# Binder notebook: a minibinder against a bacterial NERD domain-containing protein

The target is a NERD domain-containing protein from Bacteria, and the sequence below may be only one domain of it. The binder is a 64-residue minibinder. Every structure and every binding outcome here is computed by a model; nothing has been measured, so whether any of these designs really binds is unknown.

Target sequence: MSHLQVDSLRFTFAPTVVAQRYDTWQHYTTVWNAAGRQKGIDVVAVESVAASTTTWLIEAKDFRIITQPPRPSNIAGLPKTVADKVRDTVTGLADAALNAADAAEKNHATNALAAPAKRVVLHLEPHVGPHSVLFPAGFSASVLQQLKQLVNTIDPNPLVLNIANTPAAGVPWSVA

Starting binder sequence: SRRRIRRLRRRLARKADRRVPYLSPDKRARVVAEALLVVMMSPENADDDAFMDRLIDVVAEWYQ

The two are predicted to dock like this:
């Protein structure tokens, strides 16, 4: 079992998974995004089961902890923001596989790119306090529908998950 | 449809005029535009006046 913290969310991965916080890589912070113009997802996880590998590209957004309402335009723009992060991450992994100074980052990038299946996951916790009107029923389904269009060339079947529905999704991790 | 969106916007505009009259016309228009984005993500709430009133109030917090 391995654990990764993303803000207030603790991801626990099955032993078949090697997962890293991509946006904390030395290559990402000092080279790829040194100018602050690139985007990176939170977690790159490589799952190996039998002779098959899958790369899971995971972004986490936890709106439960906000004290000020987010702008509706940022909420409506979330699928594009995630899709942009996914695309920039794939390009950034390609650069890291060639150029990363840290051997562990270089090897993880190489393995992540080599996986024949790449899956996109948005872990989304809507706000449940006084601003919950901004996250109405159907919000997650609307986000999924838009995300599906935006990342189709990478993953035609992305996931939008939360703590409650992650176990039923059959992914090799849990979140608390 | 475009007709439904225009009706929703007008309804939200009337609500904003009543609920946040202290905001300038430009700010109320921004509140309406942003509230409309949320209603369009959850069309089943479009006939719920209490929902739309709360939505106007929450969105207006950005412009106070």
């Amino acid at each position: 079992m391995s654990h990764l913290q993303v803000d207030s969310l603790r991801f626990t991965f099955a032993p078949t998974v090697v997962a890293q916080r991509y946006d904390t890589w030395q290559h990402y912070t000092t080279v790829w995004n040194a100018a602050g113009r690139q985007k990176g997802i939170d977690v790159v996880a490589v799952e190996s089961v039998a002779a098959s590998t899958t790369t899971w590209l995971i972004e986490a957004k936890d709106f439960r902890i906000i004290t000020q309402p987010p702008r509706p335009s940022n909420i409506a723009g979330l699928p594009k923001t995630v899709a942009d992060k996914v695309r920039d991450t794939v390009t950034g992994l390609a650069d890291a596989a060639l150029n990363a100074a840290d051997a562990a980052e270089k090897n993880h990038a190489t393995n992540a790119l080599a996986a024949p299946a790449k899956r996109v996951v948005l872990h989304l916790e809507p706000h449940v306090g006084p601003h919950s009107v901004l996250f109405p029923a159907g919000f997650s389904a609307s986000v999924l529908q838009q995300l599906k269009q935006l990342v189709n060339t990478i993953d035609p079947n992305p996931l939008v998950l939360n703590i409650a529905n992650t176990p039923a999704a059959g992914v090799p991790w849990s979140v608390a | 449809s475009r007709r439904r969106i225009r009706r929703l916007r007008r309804r939200l505009a009337r609500k904003a005029d009543r609920r946040v009259p202290y905001l300038s016309p430009d700010k109320r228009a921004r509140v309406v535009a942003e509230a409309l984005l949320v209603v369009m993500m959850s069309p089943e709430n479009a006939d719920d006046d209490a929902f739309m009133d709360r939505l106007i109030d929450v969105v207006a917090e950005w412009y106070q």

The binder meets the target with its second and third helices and the loop after helix 2. On the target, the site runs from a proline-rich loop (Pro69, Pro70, Arg71) into a helix (Pro72, Ser73, Ala76), then across to a second stretch: Pro130, His131, Val133, Leu134, Pro136, Ala137, Gly138, Phe139 and Ser142. Much of this surface is greasy, with Arg71 adding a positive charge at one edge.

In the starting model, binder helix 2 supplies Glu34, Leu37, Val38 and Met41. The loop supplies Ser42, and helix 3 supplies Phe51, Arg54, Leu55, Val58, Val59, Glu61, Trp62 and Tyr63. Each round mutates the parent, meaning the best design so far, and is compared with it.

## Round 1: V38N

As for V38N, the binder ends up with far worse predicted binding, and the parent stays. Position 38 is on helix 2, where the parent's valine rests against target Pro72, Leu134 and Pro136. The model finds no reliable placement for the asparagine. A likely reason is polarity: asparagine's amide gains little from greasy neighbors like these, and burying it is costly.

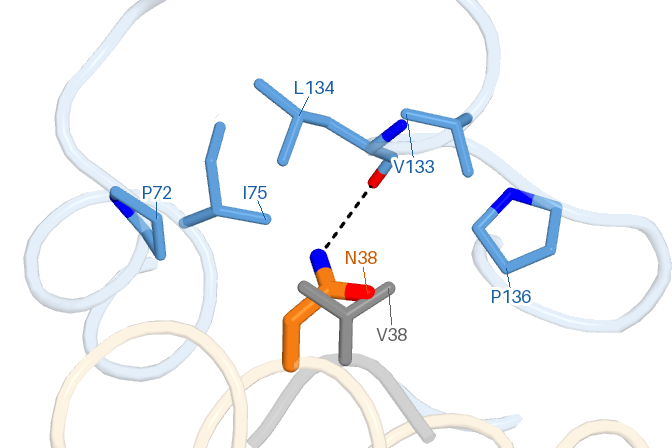
Close-up of V38N, with the old side chain in gray, the new one in orange and target residues Pro72, Ile75, Val133, Leu134 and Pro136 in blue. Only one of the repeated predictions is pictured each time, with dashes for its possible hydrogen bonds; the text goes by what most predictions agree on, which may be fewer bonds.

## Round 2: M41F/V58L

All told, the M41F/V58L variant is predicted to bind the target more weakly, so the parent is kept. Met41, near the end of helix 2, touches target Ala76, Phe139 and Ser142. Val58, on helix 3, sits against His131, Val133 and Leu134. Neither replacement settles into a dependable position in the model. Both new side chains are larger than the old ones, so crowding is a possible cause, but the round cannot say which mutation does the harm.

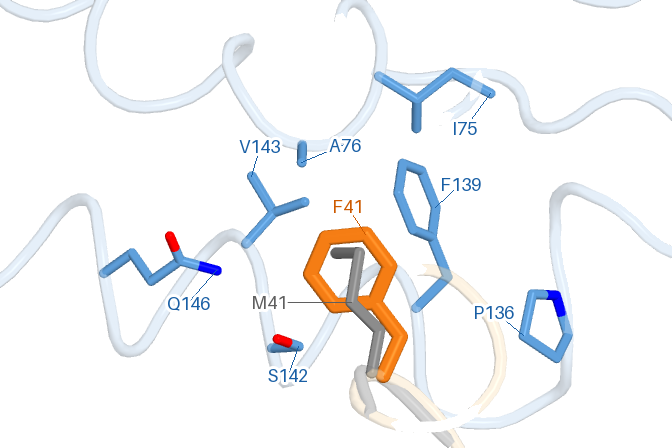
Close-up of M41F, with target residues Ile75, Ala76, Pro136, Phe139, Ser142, Val143 and Gln146.

## Round 3: F51V

Introducing F51V into the binder decreases its predicted affinity for the target, and the parent carries on. Position 51 is on helix 3, where the phenylalanine ring lies against target Val133 and Pro136. Valine keeps only a slight contact with Val133 and loses Pro136. Size is the plain inference: valine is greasy too, but too small to cover the same surface.

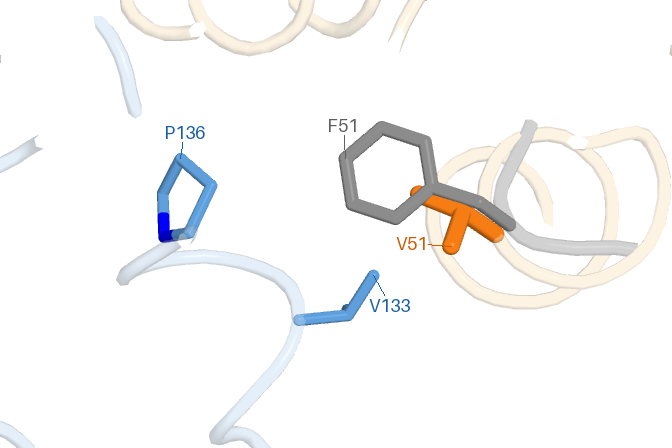
Close-up of F51V, with target residues Val133 and Pro136.

## Round 4: M41A

Our model estimates that M41A does not noticeably change binding, and the parent is retained. Alanine cuts the side chain at position 41 back to a stub, leaving a faint contact with target Ser142 where methionine reached Ala76, Phe139 and Ser142.

Other contacts shift as well. Binder Glu34 gives up its salt bridge with Arg71 but gains hydrogen bonds to the side chain and backbone of Ser73. Leu37 loses Ala76, and Val38 loses Leu134. The new hydrogen bonds may offset some of the lost packing.

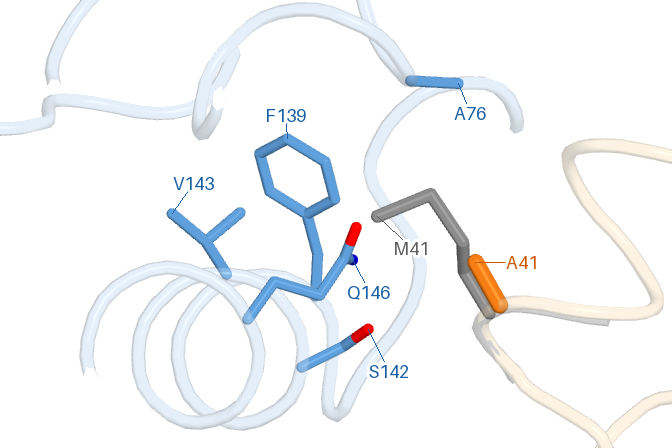
Close-up of M41A, with target residues Ala76, Phe139, Ser142, Val143 and Gln146.

## Round 5: E34Y/F51V

Here E34Y/F51V is examined. Binding to the target is predicted to be diminished by it, and the parent remains. Glu34, on helix 2, forms a salt bridge with target Arg71 and lies against Pro72. Phe51 is the helix 3 residue that covers Val133 and Pro136. The model is unsure where either new side chain goes.

F51V alone is already predicted to weaken binding, so this result does not show what E34Y contributes. Tyrosine does lack the negative charge that pairs with Arg71.

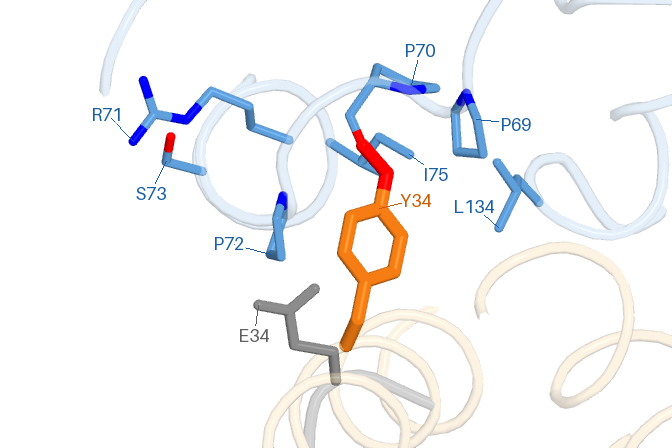
Close-up of E34Y, with target residues Pro69, Pro70, Arg71, Pro72, Ser73, Ile75 and Leu134.

## Round 6: V38L

As for V38L, the binder ends up binding about as well as before, by the model's estimate, and the parent is unchanged. Leucine at position 38 still rests against target Pro72 and Leu134, and it trades Pro136 for Ile75. Set beside the asparagine of Round 1, this suggests that greasy character matters more here than the exact shape of the side chain.

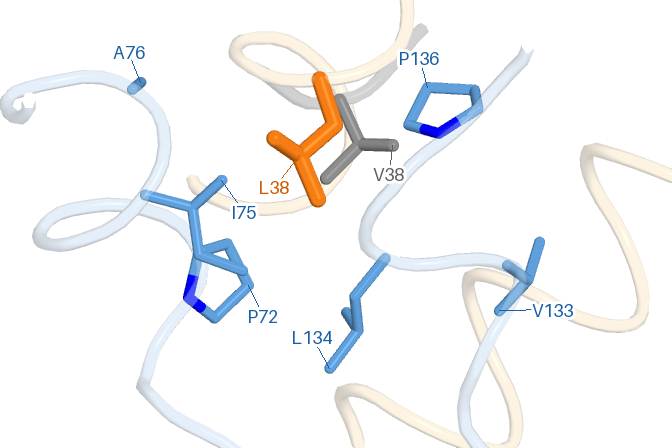
Close-up of V38L, with target residues Pro72, Ile75, Ala76, Val133, Leu134 and Pro136.

## Round 7: W62D

All told, the W62D variant is predicted to bind the target no differently, and the parent stays in place. Trp62, near the end of helix 3, spreads over target Gln68, Pro69, Pro70 and Arg71, and its side chain hydrogen-bonds to the backbone of Pro69. Aspartate retains only a marginal contact with Pro69, and neighboring Tyr63 loses its hydrogen bond to Arg71. The contacts do not explain why so large a loss comes at no predicted cost.

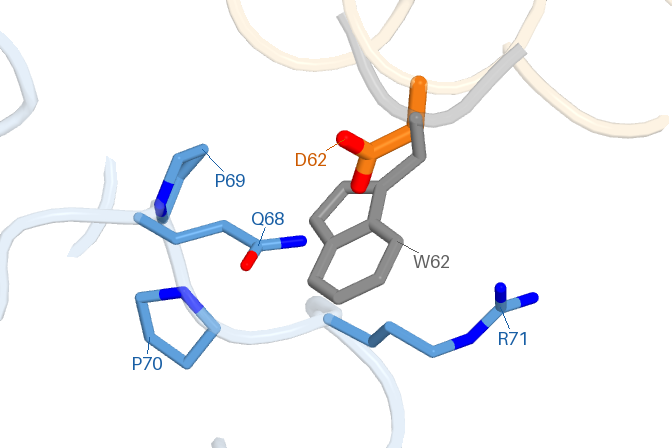
Close-up of W62D, with target residues Gln68, Pro69, Pro70 and Arg71.

## Round 8: W62E

Introducing W62E into the binder leaves its predicted affinity for the target about the same, so the parent goes forward again. Glutamate, one carbon longer than aspartate, makes no lasting contact with the target, and Leu37 on helix 2 loses Ala76. As with aspartate, tryptophan's many contacts vanish without a predicted penalty. They may therefore be worth less than their number suggests.

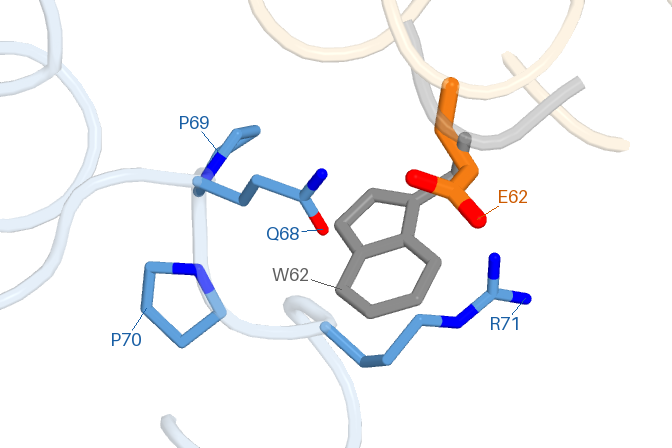
Close-up of W62E, with target residues Gln68, Pro69, Pro70 and Arg71.

## Round 9: W62L

Our model estimates that W62L boosts binding by a large margin, and this variant becomes the new parent. Leucine touches only target Pro69 and Arg71, fewer residues than tryptophan did. Meanwhile, Glu34 now lies against Arg71 and hydrogen-bonds to both the side chain and backbone of Ser73, while Met41 loses Ala76.

The inference is that a mid-sized greasy side chain suits this proline-lined edge better than a bulky ring or an acid. The new Glu34 contacts may also help.

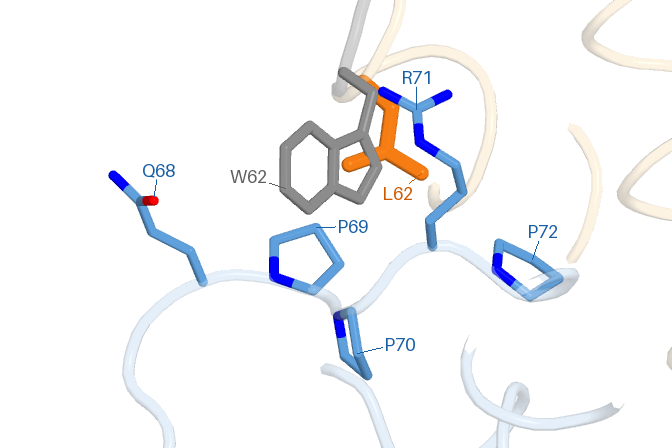
Close-up of W62L, with target residues Gln68, Pro69, Pro70, Arg71 and Pro72.

## Round 10: Y63R

Here Y63R is examined. Binding to the target is predicted to be diminished by it, and the W62L parent is kept. Tyr63, next to position 62 on helix 3, hydrogen-bonds to target Arg71 and lies against it. Arginine puts a second positive charge close to Arg71, and repulsion between the two is the likely problem.

Glu34 also loses its packing on Arg71 and its hydrogen bonds to Ser73. A new hydrogen bond from the backbone of Met41 to Ser142 does not make up for this in the prediction.

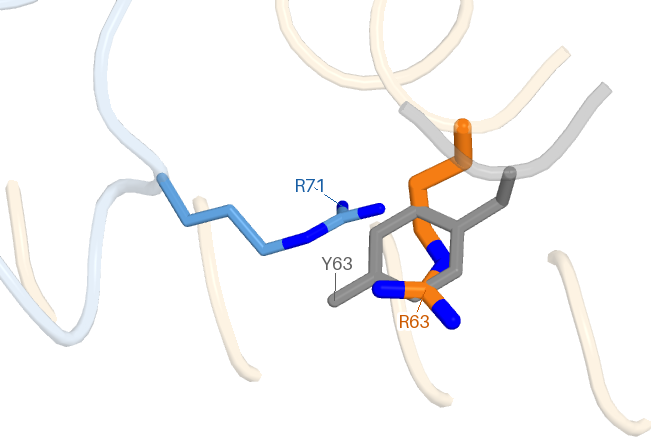
Close-up of Y63R, with target residue Arg71.

## Round 11: M41Y/L55P

As for M41Y/L55P, the binder ends up with far worse predicted binding, and the parent is unchanged. Tyr41 swaps methionine's contact with target Phe139 for Ala76 and Ser142. Pro55, on helix 3, still touches Val133, as leucine did. Leu37 and Val59 both gain Pro72, but Ser42 loses its hydrogen bond to the backbone of Ala137, and Phe51 loses Pro136.

Proline tends to break helices, so L55P may disturb helix 3 itself, though the two mutations are not separated.

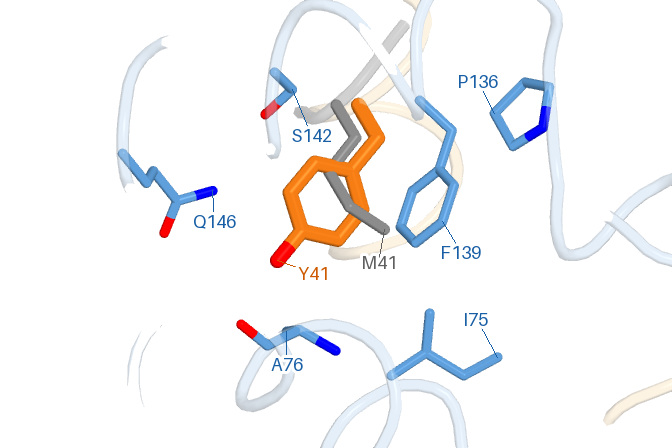
Close-up of M41Y, with target residues Ile75, Ala76, Pro136, Phe139, Ser142 and Gln146.

## Round 12: L37I/E44Q

All told, the L37I/E44Q variant is predicted to bind the target more strongly, and it becomes the new parent. On helix 2, Leu37 touches target Ser73; isoleucine keeps that contact and adds Pro72. In the loop after the helix, Glu44 only grazes Ala137 and Gly138, while the glutamine side chain hydrogen-bonds to the backbone of Ala137. Met41 also regains Ala76.

Both sites gain a contact, and either could account for the improvement. The pair shares the credit.

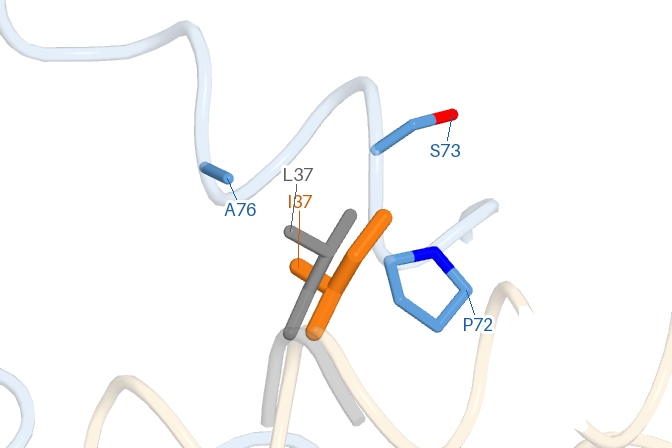
Close-up of L37I, with target residues Pro72, Ser73 and Ala76.

## Round 13: I37M

Introducing I37M into the binder decreases its predicted affinity for the target, and the parent from Round 12 stays. Methionine at position 37 keeps target Ser73 but exchanges Pro72 for Ala76, and Glu34 loses its hydrogen bond to the Ser73 side chain. Methionine is greasy but more flexible than isoleucine, so holding it in place may cost more.

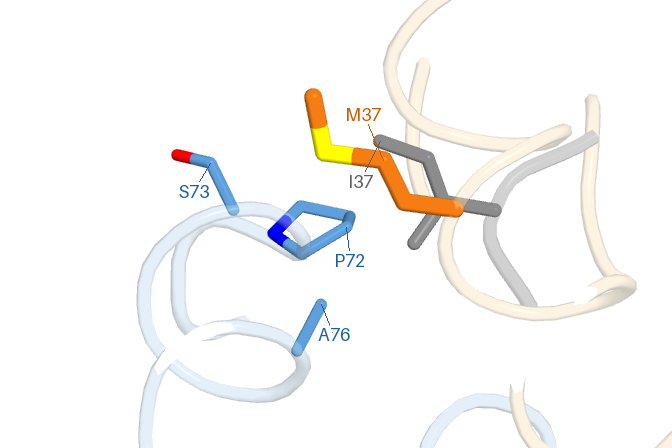
Close-up of I37M, with target residues Pro72, Ser73 and Ala76.

## Round 14: V58E

Our model estimates that V58E diminishes binding, and the parent is retained. Glu58, in the middle of helix 3, still lies against target His131, Val133 and Leu134, and it adds a hydrogen bond to His131. Met41 loses Ala76. The likely trouble is a charged group held against greasy Val133 and Leu134, a cost that one hydrogen bond does not appear to repay.

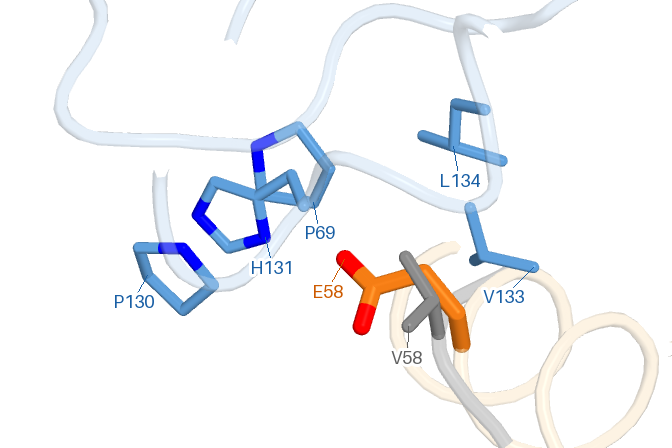
Close-up of V58E, with target residues Pro69, Pro130, His131, Val133 and Leu134.

## Round 15: E34K/R54I

Here E34K/R54I is examined. Binding to the target is predicted to be greatly diminished by it, and the parent remains. In the parent, Glu34 pairs with target Arg71, touches Pro72 and hydrogen-bonds to Ser73. On helix 3, Arg54 hydrogen-bonds to the backbone of Pro130 and lies against Val133. The model gives neither replacement a trustworthy position.

Lysine brings a positive charge toward Arg71 where a negative one had been, which probably hurts. R54I also removes a polar partner, and the two effects cannot be told apart.

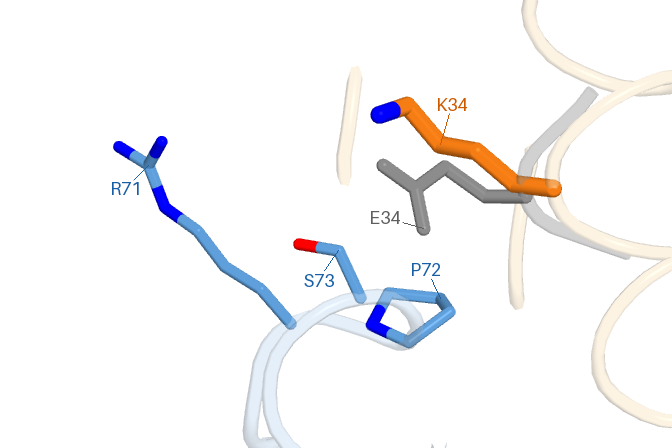
Close-up of E34K, with target residues Arg71, Pro72 and Ser73.

## Round 16: L62I

As for L62I, the binder ends up with better predicted binding, and this variant becomes the new parent. Isoleucine touches the same two target residues as leucine, Pro69 and Arg71. Elsewhere, Glu34 loses its salt bridge with Arg71, and Met41 loses Ala76. The listed contacts do not explain the gain; isoleucine's branched, stiffer shape may simply suit the spot.

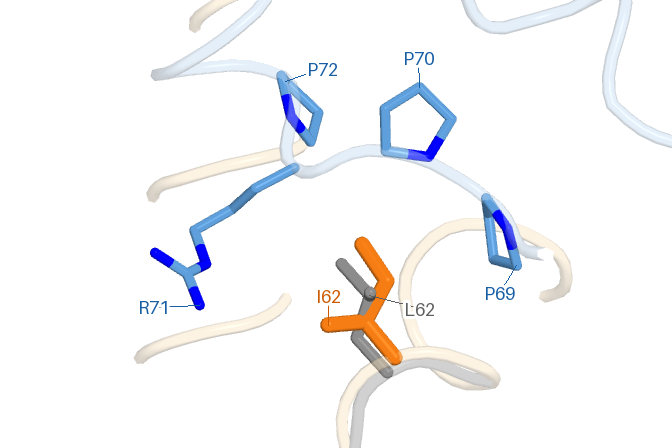
Close-up of L62I, with target residues Pro69, Pro70, Arg71 and Pro72.

## The final design

The Round 16 variant is the overall best. It differs from the start by L37I/E44Q/W62I and is predicted to bind far better than the starting design.

Final binder sequence: SRRRIRRLRRRLARKADRRVPYLSPDKRARVVAEALIVVMMSPQNADDDAFMDRLIDVVAEIYQ

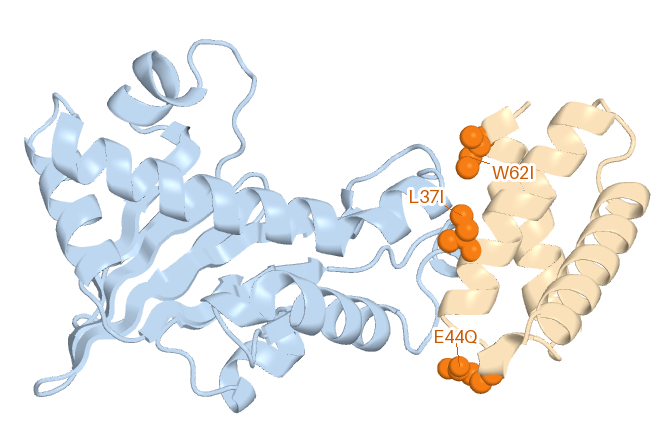
The whole final complex, with the target in pale blue, the binder in pale orange and the side chains that differ from the start as orange spheres.

## What this target wants from a binder

The predictions favor greasy side chains of the right size across the middle of the site. Position 38 accepts valine or leucine against target Pro72 and Leu134, but not asparagine. Position 58 favors valine over glutamate beside Val133 and Leu134; leucine there was tried only alongside M41F. Position 51 favors phenylalanine, since valine is too small to cover Val133 and Pro136.

At position 62, facing Pro69 and Arg71, isoleucine is favored over leucine, and leucine over tryptophan, aspartate or glutamate. More contacts are not automatically better. At position 37, isoleucine is favored over methionine; its edge over leucine is less certain, because L37I arrived together with E44Q. Glutamine at 44 offers a hydrogen bond to the backbone of Ala137, with the same doubt.

Around Arg71, the advice is to avoid adding positive charge. Tyrosine is favored over arginine at position 63. Glutamate at 34 looks well suited to Arg71 and Ser73, although its replacements were tested only in pairs. Arg54 and Leu55 are also best kept for now, as each was changed only in a pair that did far worse, and a proline inside helix 3 is a risk in any case.

Position 41 is more forgiving: alanine does about as well as methionine, while phenylalanine and tyrosine appear only in weaker pairs, so their own effects remain open.